# Minibinder mutants against N-acetyltransferase GCN5

The target is N-acetyltransferase GCN5 from Streptococcus hyointestinalis.

Target sequence: METIEAFSERFSGKAKTILTQMIPEYQERYRDYVHETENPATQSRRIKYLTKCFLRLLEQPYFYIQPLAKKRAQEATCWQYPTNYPLCDEEELARLLSTIDEQTFEVIYNGAFVGLCHFDVTCDELVLRFALRPDRLGQGLGEGFYQAIESYAKEHYETKRLCILTSASLLQTFMEKRGYQKDSDNPKLMKTLRD

Starting binder sequence: MSKIISFFQILKEIKEVIKLIKEVKKNPNKENLDKLEEKLFDLQDLLDKALKEAKKSSSFFSYIFDKLDYIFDLLYMIFLPLRFAYKSR

Here is the predicted structure of the unmutated complex.
């Protein structure tokens, strides 16, 4: 079987960049798909149309949320945040990683692992925790990353009251721009989802 | 005249894709998945050529073929999970 490195060389430009940033499971899946046949002409057509689909992601990017794989949890233990990052810091990341359960998810952007999120279900509220990976800072992903998490919450949980617990002023500012308001408990921001 | 024939060719290929989608739903085996995949590729090749020609002469056909091109790229992206799942059952 062709190595992932060799397979990626069959793509060029931005399509290659998109493929090589994907989680290994996806890269292996595309490689296995291309090599499912021994016909070189069919392999070439598969690469051509995969290239076209990958380039569509530049215009129509998507976020996907799936259960956190152990491999990604281990990767996240190595993340180091700059001092003034608005969407997470090392203390918040450590909290996410110390409480991994069935409500902890990985966030995938155009096939790439870009963050974590967690949903703590109470009878009255859904408490969100999340972390965008530090090497994706400054790429304009923050709003889309959060909106994907909110959409997932809306689709998969009954509670319409969202809660963020943070005293980090930069994250508070970010969440207020997303429609959250401070509650009487100062480190708590709240938002009620509208239908 | 040539635009009418070219659009008719595209409609014919779309009908064949729809027919093969129905066959895959009925019997999702390797032969039917291969046929659908090859026909999708043929249609996308035809649309690429038609779109290039339409951009030279007709904004109406350029718009139509651009939308069809996008739709069939999406269909291929939906097809891929079905293809991946074949080996697992």
């Amino acid at each position: 079987m062709e190595t992932i490195e060799a397979f990626s060389e069959r793509f060029s430009g931005k399509a290659k960049t998109i493929l090589t940033q994907m989680i290994p499971e996806y890269q292996e899946r595309y490689r296995d798909y291309v090599h499912e046949t021994e016909n070189p002409a069919t392999q070439s057509r598969r690469i051509k149309y995969l290239t076209k689909c990958f380039l569509r992601l530049l215009e129509q990017p998507y976020f996907y949320i799936q259960p956190l794989a152990k491999k990604r949890a281990q990767e996240a233990t190595c993340w180091q945040y700059p001092t003034n990052y608005p969407l997470c810091d090392e203390e918040e990341l450590a909290r996410l990683l110390s409480t991994i359960d069935e409500q902890t998810f990985e966030v995938i952007y155009n096939g790439a692992f870009v963050g974590l999120c967690h949903f703590d279900v109470t009878c009255d509220e859904l408490v969100l925790r999340f972390a965008l990976r530090p090497d994706r800072l400054g790429q304009g992903l923050g709003e889309g990353f959060y909106q994907a998490i909110e959409s997932y919450a809306k689709e998969h949980y009954e509670t319409k009251r969202l809660c963020i617990l943070t005293s980090a002023s930069l994250l508070q500012t970010f969440m207020e721009k997303r429609g959250y308001q401070k509650d009487s408990d100062n480190p708590k921001l709240m938002k009620t989802l509208r239908d | 005249m040539s635009k009418i024939i070219s659009f008719f060719q595209i409609l014919k290929e779309i009908k064949e894709v729809i027919k093969l989608i129905k066959e895959v739903k009925k019997n999702p085996n390797k032969e039917n998945l291969d046929k659908l995949e090859e026909k999708l590729f043929d249609l996308q090749d035809l649309l690429d050529k038609a779109l290039k020609e339409a951009k030279k002469s007709s904004s109406f056909f350029s718009y139509i073929f651009d939308k069809l091109d996008y739709i069939f790229d999406l269909l291929y992206m939906i097809f891929l999970p079905l293809r991946f799942a074949y080996k697992s059952r």

All structures and binding outcomes here are a model's predictions, not measurements.

1. Phe41Tyr/Asp73Glu/Leu80Met is made on the starting binder, where Phe41 lies against target Arg45, Arg46 and Tyr49, Asp73 forms salt bridges with target Lys52 and Arg56, and Leu80 meets target Tyr33 and Leu50. The mutant's predicted grip is far looser than before. It has no reliable placement on the target, so contacts cannot explain the loss. The starting design remains the current lead.

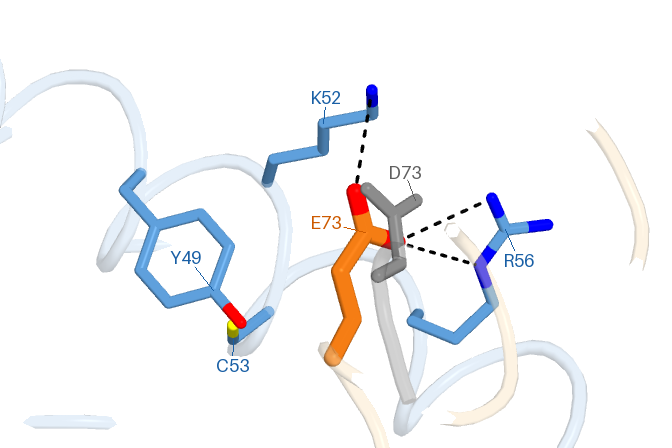
Asp73Glu near target Lys52 and Arg56, with the old side chain gray, the new one orange and target residues blue. Dashes in these pictures mark polar contacts in a single prediction; only those that persist from model to model count as bonds in the text.

2. Tyr76Phe/Arg83Pro/Phe84His changes three neighbors of target Tyr33. Binder Tyr76 hydrogen-bonds to it, while Arg83 also pairs with target Glu36. The set is a predicted loss for binding. The binder docks differently, with Phe76 against target Cys53 and Arg56, and Pro83 and His84 only grazing the target. The missing hydroxyl and a helix-disrupting proline may both contribute.

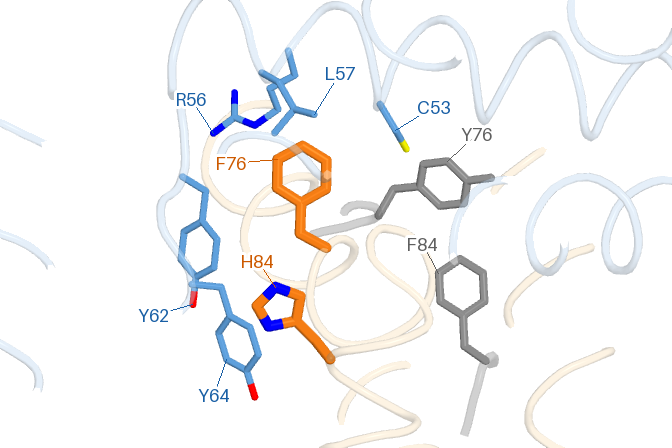
Tyr76Phe/Phe84His near target Cys53, Arg56 and Tyr64, with the old binder overlaid on the new pose.

3. Glu37Gly/Asp42Ala/Gln44Arg replaces acids paired with target Arg46 and Arg45, respectively, and a glutamine resting on target Tyr49. Modelled binding is greatly diminished, and no dependable pose emerges. Removing two negative charges and adding a positive one probably suits this basic target helix poorly.

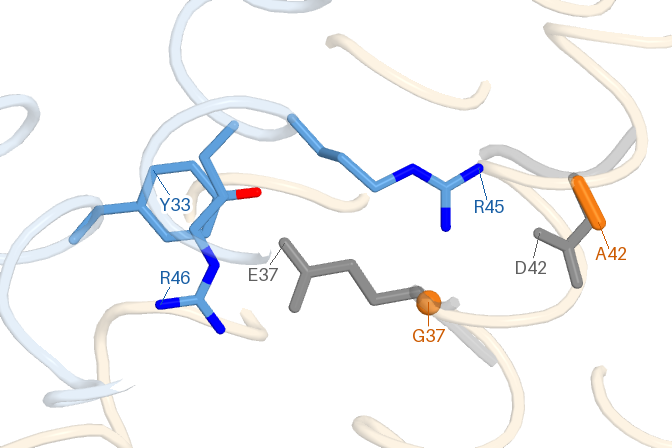
Glu37Gly/Asp42Ala near target Tyr33, Arg45 and Arg46, with the mutant overlaid on the earlier pose.

4. Gln44Leu/Asp69Glu/Leu74Asp alters the glutamine on target Tyr49, an aspartate bridging target Lys52 and Arg56, and a leucine with no steady target contact. The computed grip is tighter than before, and this mutant becomes the current lead. Leu44 stays on target Tyr49, Glu69 pairs with target Lys52, and Asp74 with target Arg56, although binder Asp48 loses its bridge to target Lys52. Nonpolar cover for the tyrosine and an extra acid may both help, but their effects are not separated.

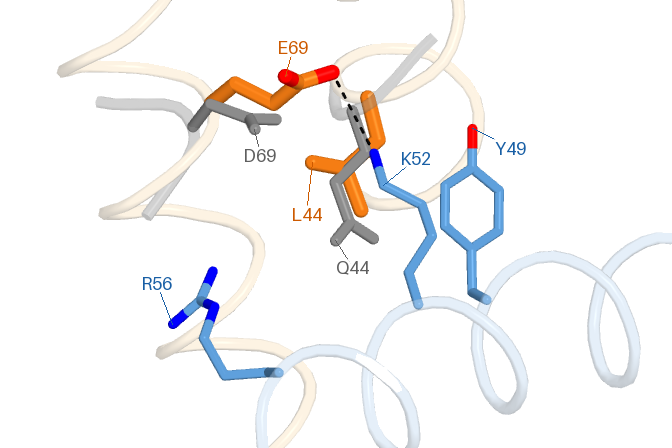
Asp69Glu/Gln44Leu with target Tyr49, Lys52 and Arg56.

5. Glu37Thr/Glu69Asp/Phe84Leu affects the contacts of Glu37 with target Tyr33 and Arg46, Glu69 with target Lys52, and Phe84 with target Arg29, Tyr30 and Tyr33. The combination is a large predicted loss for binding against the current lead. The pose is uncertain, but all three side chains shrink and may no longer reach their partners as well.

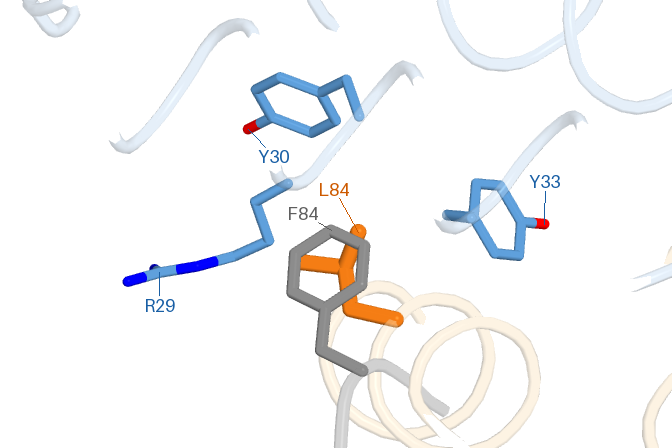
Phe84Leu near target Arg29, Tyr30 and Tyr33, overlaid on the earlier pose.

6. Phe41Tyr/Asp73Gln/Arg83His changes the ring beside target Arg45, the acid bridging target Lys52 and Arg56, and the partner of target Glu36. Predicted binding is sharply diminished. Tyr41 keeps the ring's contacts and adds a hydrogen bond to target Tyr33, but Gln73 only brushes the two basic residues, and His83 meets target Glu36 without a salt bridge. Losing these ion pairs with little packing in return may outweigh the new bond.

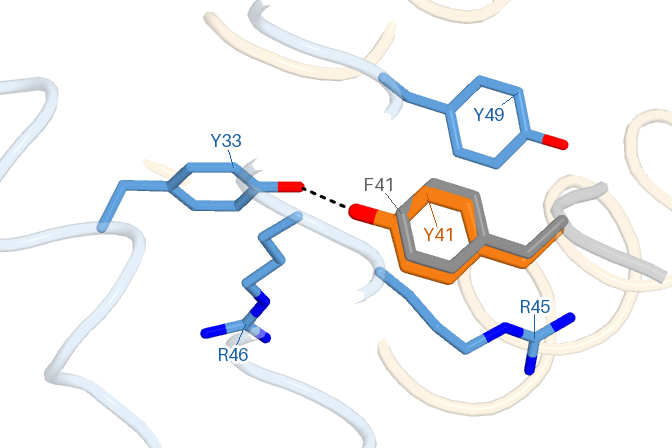
Phe41Tyr among target Tyr33, Arg45, Arg46 and Tyr49.

7. Leu44Trp/Tyr70Asp/Lys87Trp replaces residues touching target Tyr49, target Arg56 and Gln60, and target Glu36, respectively. The mutant's grip is expected to be far looser. Trp44 spreads over target Lys48, Tyr49 and Lys52, and Trp87 over target Asp32 and Glu36, while Asp70 hardly reaches target Arg56. Binder Asp45 loses its hydrogen bonds to target Tyr49, suggesting that the added bulk disturbs nearby polar contacts.

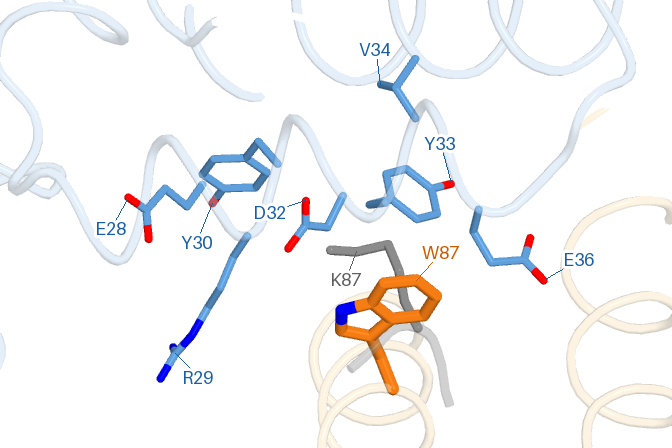
Lys87Trp near target Asp32, Tyr33 and Glu36.

8. Asp34Leu/Phe41Met/Tyr70Met removes an acid close to the like-charged target Glu36, the ring against target Arg45, Arg46 and Tyr49, and a hydrogen bond to target Gln60. This is a heavy loss for computed binding, with no trustworthy pose to explain it. Any relief of charge repulsion is apparently too small to offset the other effects.

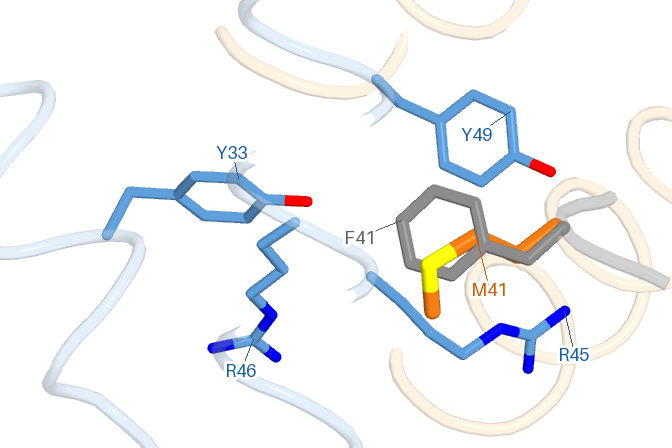
Phe41Met with target Tyr33, Arg45, Arg46 and Tyr49.

9. Phe41Tyr/Leu80Ile/Arg83Lys changes the ring on target Tyr49, the leucine on target Tyr33 and Leu50, and the arginine contacting target Tyr33 and Glu36. Target binding is predicted to be much diminished. The model cannot place the binder with confidence, leaving the cause open. Each swap is chemically conservative, so side-chain shape may matter here.

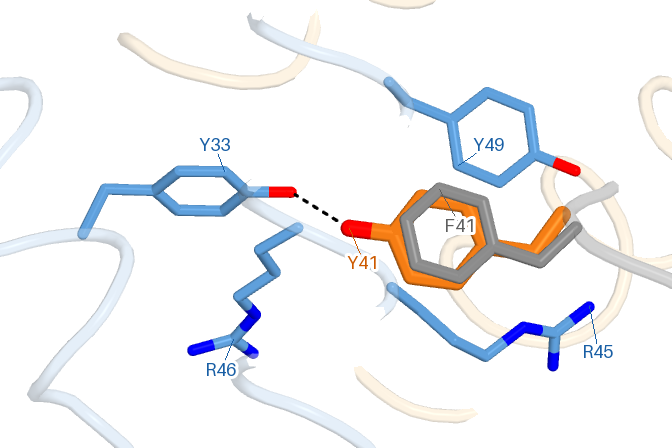
Phe41Tyr beside target Tyr33, Arg45, Arg46 and Tyr49.

10. Phe41Asp/Leu44Phe/Leu80Phe alters two residues lying on target Tyr49 and one on target Tyr33 and Leu50. The modelled grip is far looser than the current lead's, and the binding geometry is unresolved. A short acid at 41 plausibly gives up nonpolar contact, while the new rings may crowd spaces that fit leucine.

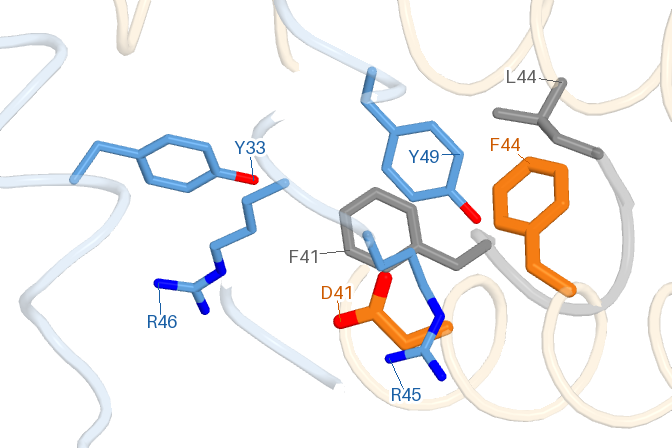
Phe41Asp/Leu44Phe near target Arg45, Arg46 and Tyr49.

11. Phe41Val/Glu69Lys/Tyr70Val replaces the ring beside target Arg45 and Tyr49, the acid paired with target Lys52, and the tyrosine touching target Arg56 and Gln60. The trio is a large predicted loss for binding and yields no reliable complex. Lys69 may repel target Lys52, and the β-branched valines are less favorable in helices, but neither explanation is tested alone.

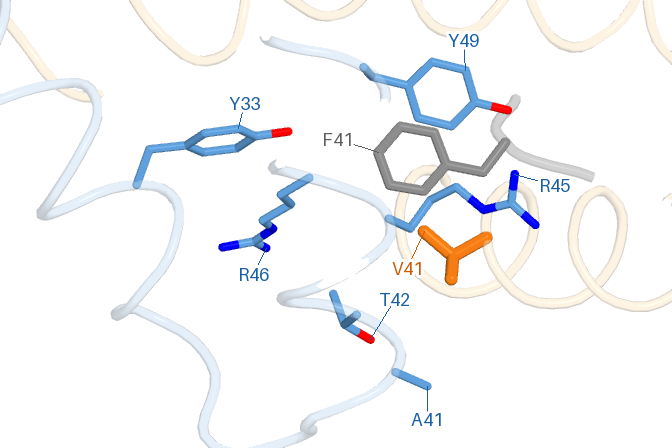
Phe41Val near target Tyr33, Arg45, Arg46 and Tyr49.

12. Asp45Asn/Met77Gln/Phe84His spans both contacting helices. Binder Asp45 bridges target Arg45 and Lys48 and hydrogen-bonds to target Tyr49, Met77 rests on target Cys53 and Arg56, and Phe84 covers target Arg29, Tyr30 and Tyr33. Computed binding is greatly diminished, with no settled pose. Neutralizing the acid while making two nonpolar contacts polar could weaken several parts of the interface at once.

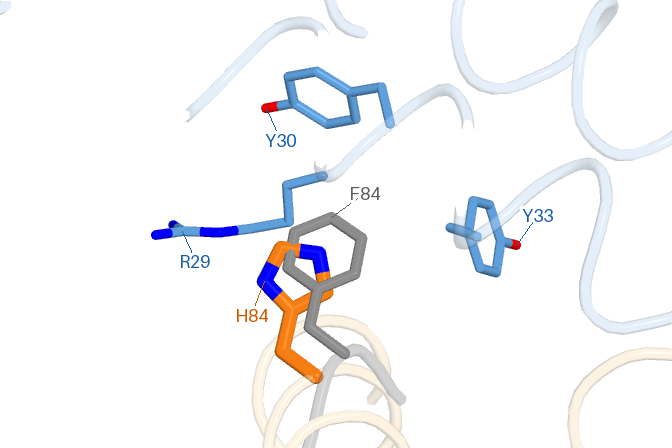
Phe84His near target Arg29, Tyr30 and Tyr33, overlaid on the earlier pose.

13. Glu38Leu/Leu44Val/Leu80Met changes an acid that grazes target Arg45, the leucine on target Tyr49, and the leucine on target Tyr33 and Leu50. The predicted grip is much looser than before. Leu38 remains marginal, Val44 touches target Tyr49 and Lys52, and Met80 trades target Leu50 for Tyr30. Binder Phe84 loses target Tyr30, and binder Asp74 loses its bridge to target Arg56, so the cost may be partly indirect.

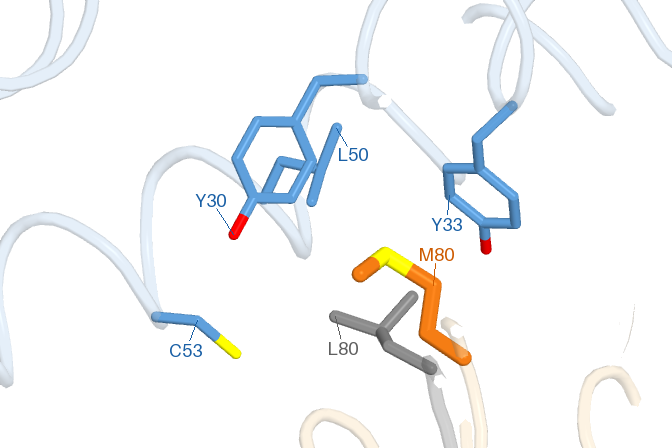
Leu80Met among target Tyr30, Tyr33, Leu50 and Cys53.

14. Phe41Met/Glu69Lys/Phe84Tyr alters the ring on target Arg45, Arg46 and Tyr49, the partner of target Lys52, and the ring on target Arg29, Tyr30 and Tyr33. The set is a major loss for modelled binding. In a shifted pose, Met41 keeps the same neighbors, Lys69 has no steady contact, and Tyr84 retains only target Arg29. Binder Asp73 also loses its bridge to target Lys52. Charge reversal and reduced aromatic packing are both plausible causes.

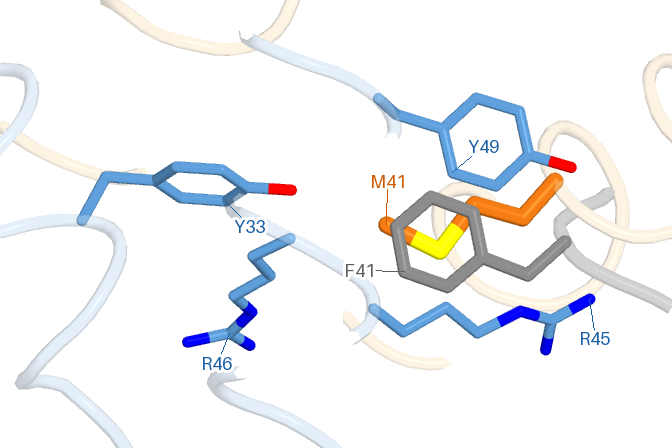
Phe41Met beside target Tyr33, Arg45, Arg46 and Tyr49.

15. Phe41Asp/Glu69Trp/Asp74Gln replaces the same ring at 41 and the acids paired with target Lys52 and Arg56. Expected binding is strongly diminished. The binder shifts, and Asp41 pairs with target Arg45 while binder Asp42 loses that bridge. Trp69 finds no steady partner, Gln74 only skims target Arg56, and binder Leu44 leaves target Tyr49. The new ion pair seems a poor exchange for those lost.

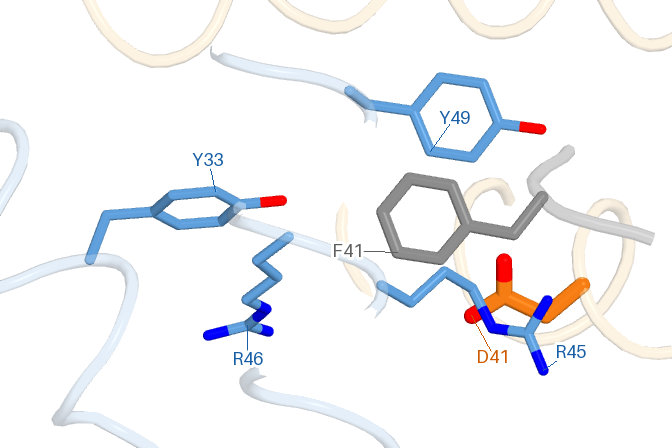
Phe41Asp with target Tyr33, Arg45, Arg46 and Tyr49.

16. Glu37Trp/Asp45Ile/Asp73Tyr removes acids that pair with target Arg46, target Arg45 and Lys48, and target Lys52 and Arg56, respectively. The computed grip is far looser, and no credible docking is found. Stripping this much negative charge while adding bulk probably spoils the match to the basic helix.

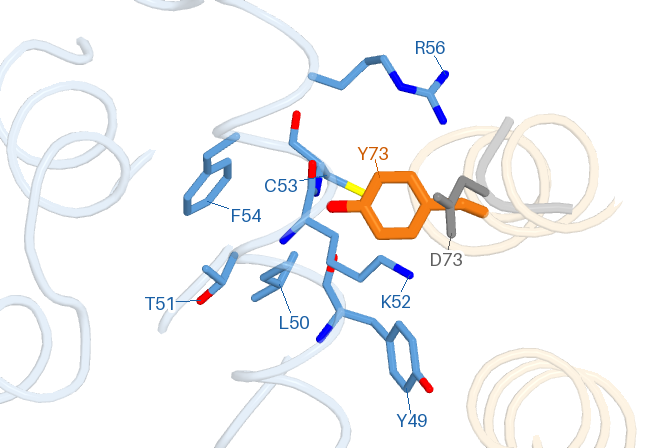
Asp73Tyr near target Lys52, Cys53 and Arg56, overlaid on the earlier pose.

17. Phe41Tyr/Asp45Glu/Tyr70Lys changes two residues that each contact target Arg45 and Tyr49, plus the tyrosine at target Arg56 and Gln60. This is a large predicted loss for binding. The placement is too uncertain to show why, though lengthening both 41 and 45 could crowd their shared site.

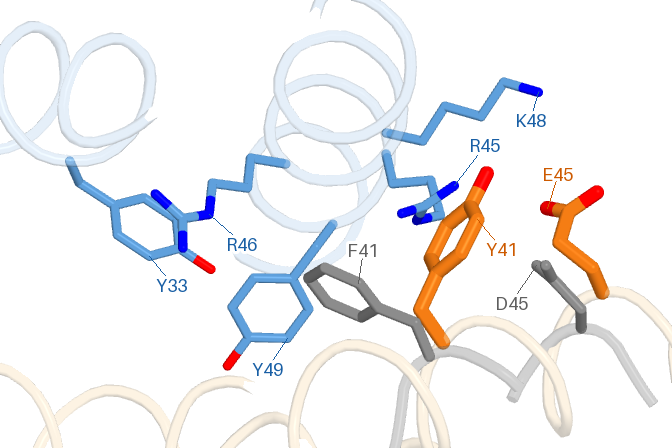
Phe41Tyr/Asp45Glu near target Arg45, Lys48 and Tyr49.

18. Phe41Leu/Tyr70Lys/Asp73Val replaces the ring on target Arg45, Arg46 and Tyr49, the tyrosine at target Arg56 and Gln60, and the acid bridging target Lys52 and Arg56. Predicted binding is enhanced, and this mutant becomes the current lead. Leu41 holds target Arg45 and Tyr49, Lys70 pairs with target Glu59 despite lying against the like-charged Arg56, and Val73 nestles against target Lys52, Cys53 and Arg56. Binder Glu38 gains a bridge to target Arg45, while binder Lys30 and Asp45 lose theirs to target Glu36 and Lys48. Valine may work because it adds packing while binder Glu69 and Asp74 satisfy the nearby charges, though no single mutation can be credited.

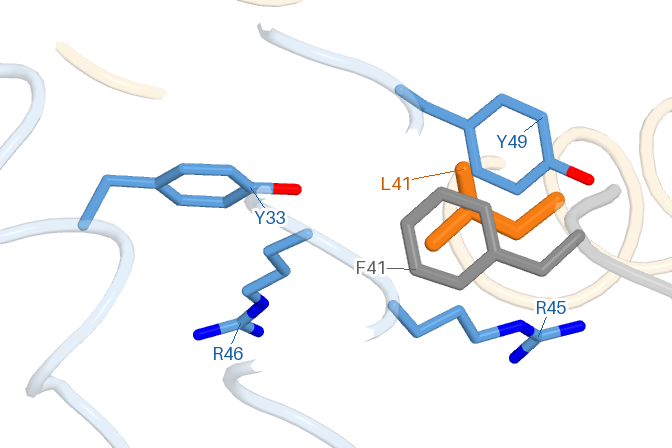
Phe41Leu among target Tyr33, Arg45, Arg46 and Tyr49.

The best design overall is mutant 18, which carries Phe41Leu/Gln44Leu/Asp69Glu/Tyr70Lys/Asp73Val/Leu74Asp. It is predicted to bind better than the start, and its interface is modelled with confidence.

Final binder sequence: MSKIISFFQILKEIKEVIKLIKEVKKNPNKENLDKLEEKLLDLLDLLDKALKEAKKSSSFFSYIFDKLEKIFVDLYMIFLPLRFAYKSR

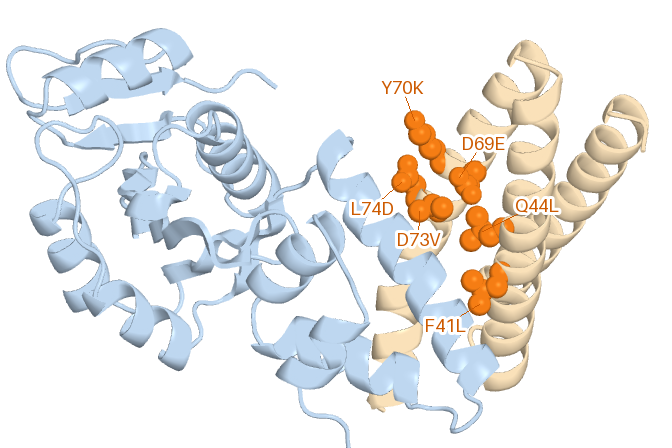
The final complex, with the target pale blue, the binder pale orange and side chains that differ from the start as orange spheres.

The predictions favor a binder that surrounds nonpolar contacts with acids facing the target's basic helix. Binder Glu37 meets target Arg46, binder Glu38, Asp42 and Asp45 meet target Arg45, and binder Asp48, Glu69 and Asp74 meet target Lys48, Lys52 and Arg56, respectively. Positive residues fit where a target acid is within reach, as with Lys70 at target Glu59 and Arg83 at target Glu36.

For packing, the favored design has leucines at 41 and 44 against target Tyr49, and a compact valine at 73 beside Met77 over target Cys53. Binder Tyr76, Leu80 and Phe84 gather around target Tyr33. Hydrogen bonds run from binder Glu37 and Tyr76 to target Tyr33, and from binder Asp45 to target Tyr49.

The predictions disfavor mutants that remove several acids, put lysine at binder position 69, place large residues at 44, or replace binder Glu37, Asp45, Leu80, Arg83 or Phe84, even with similar side chains. These cautions rest on combined mutations, so context matters: Tyr70Lys appears in both a large predicted loss and the final design.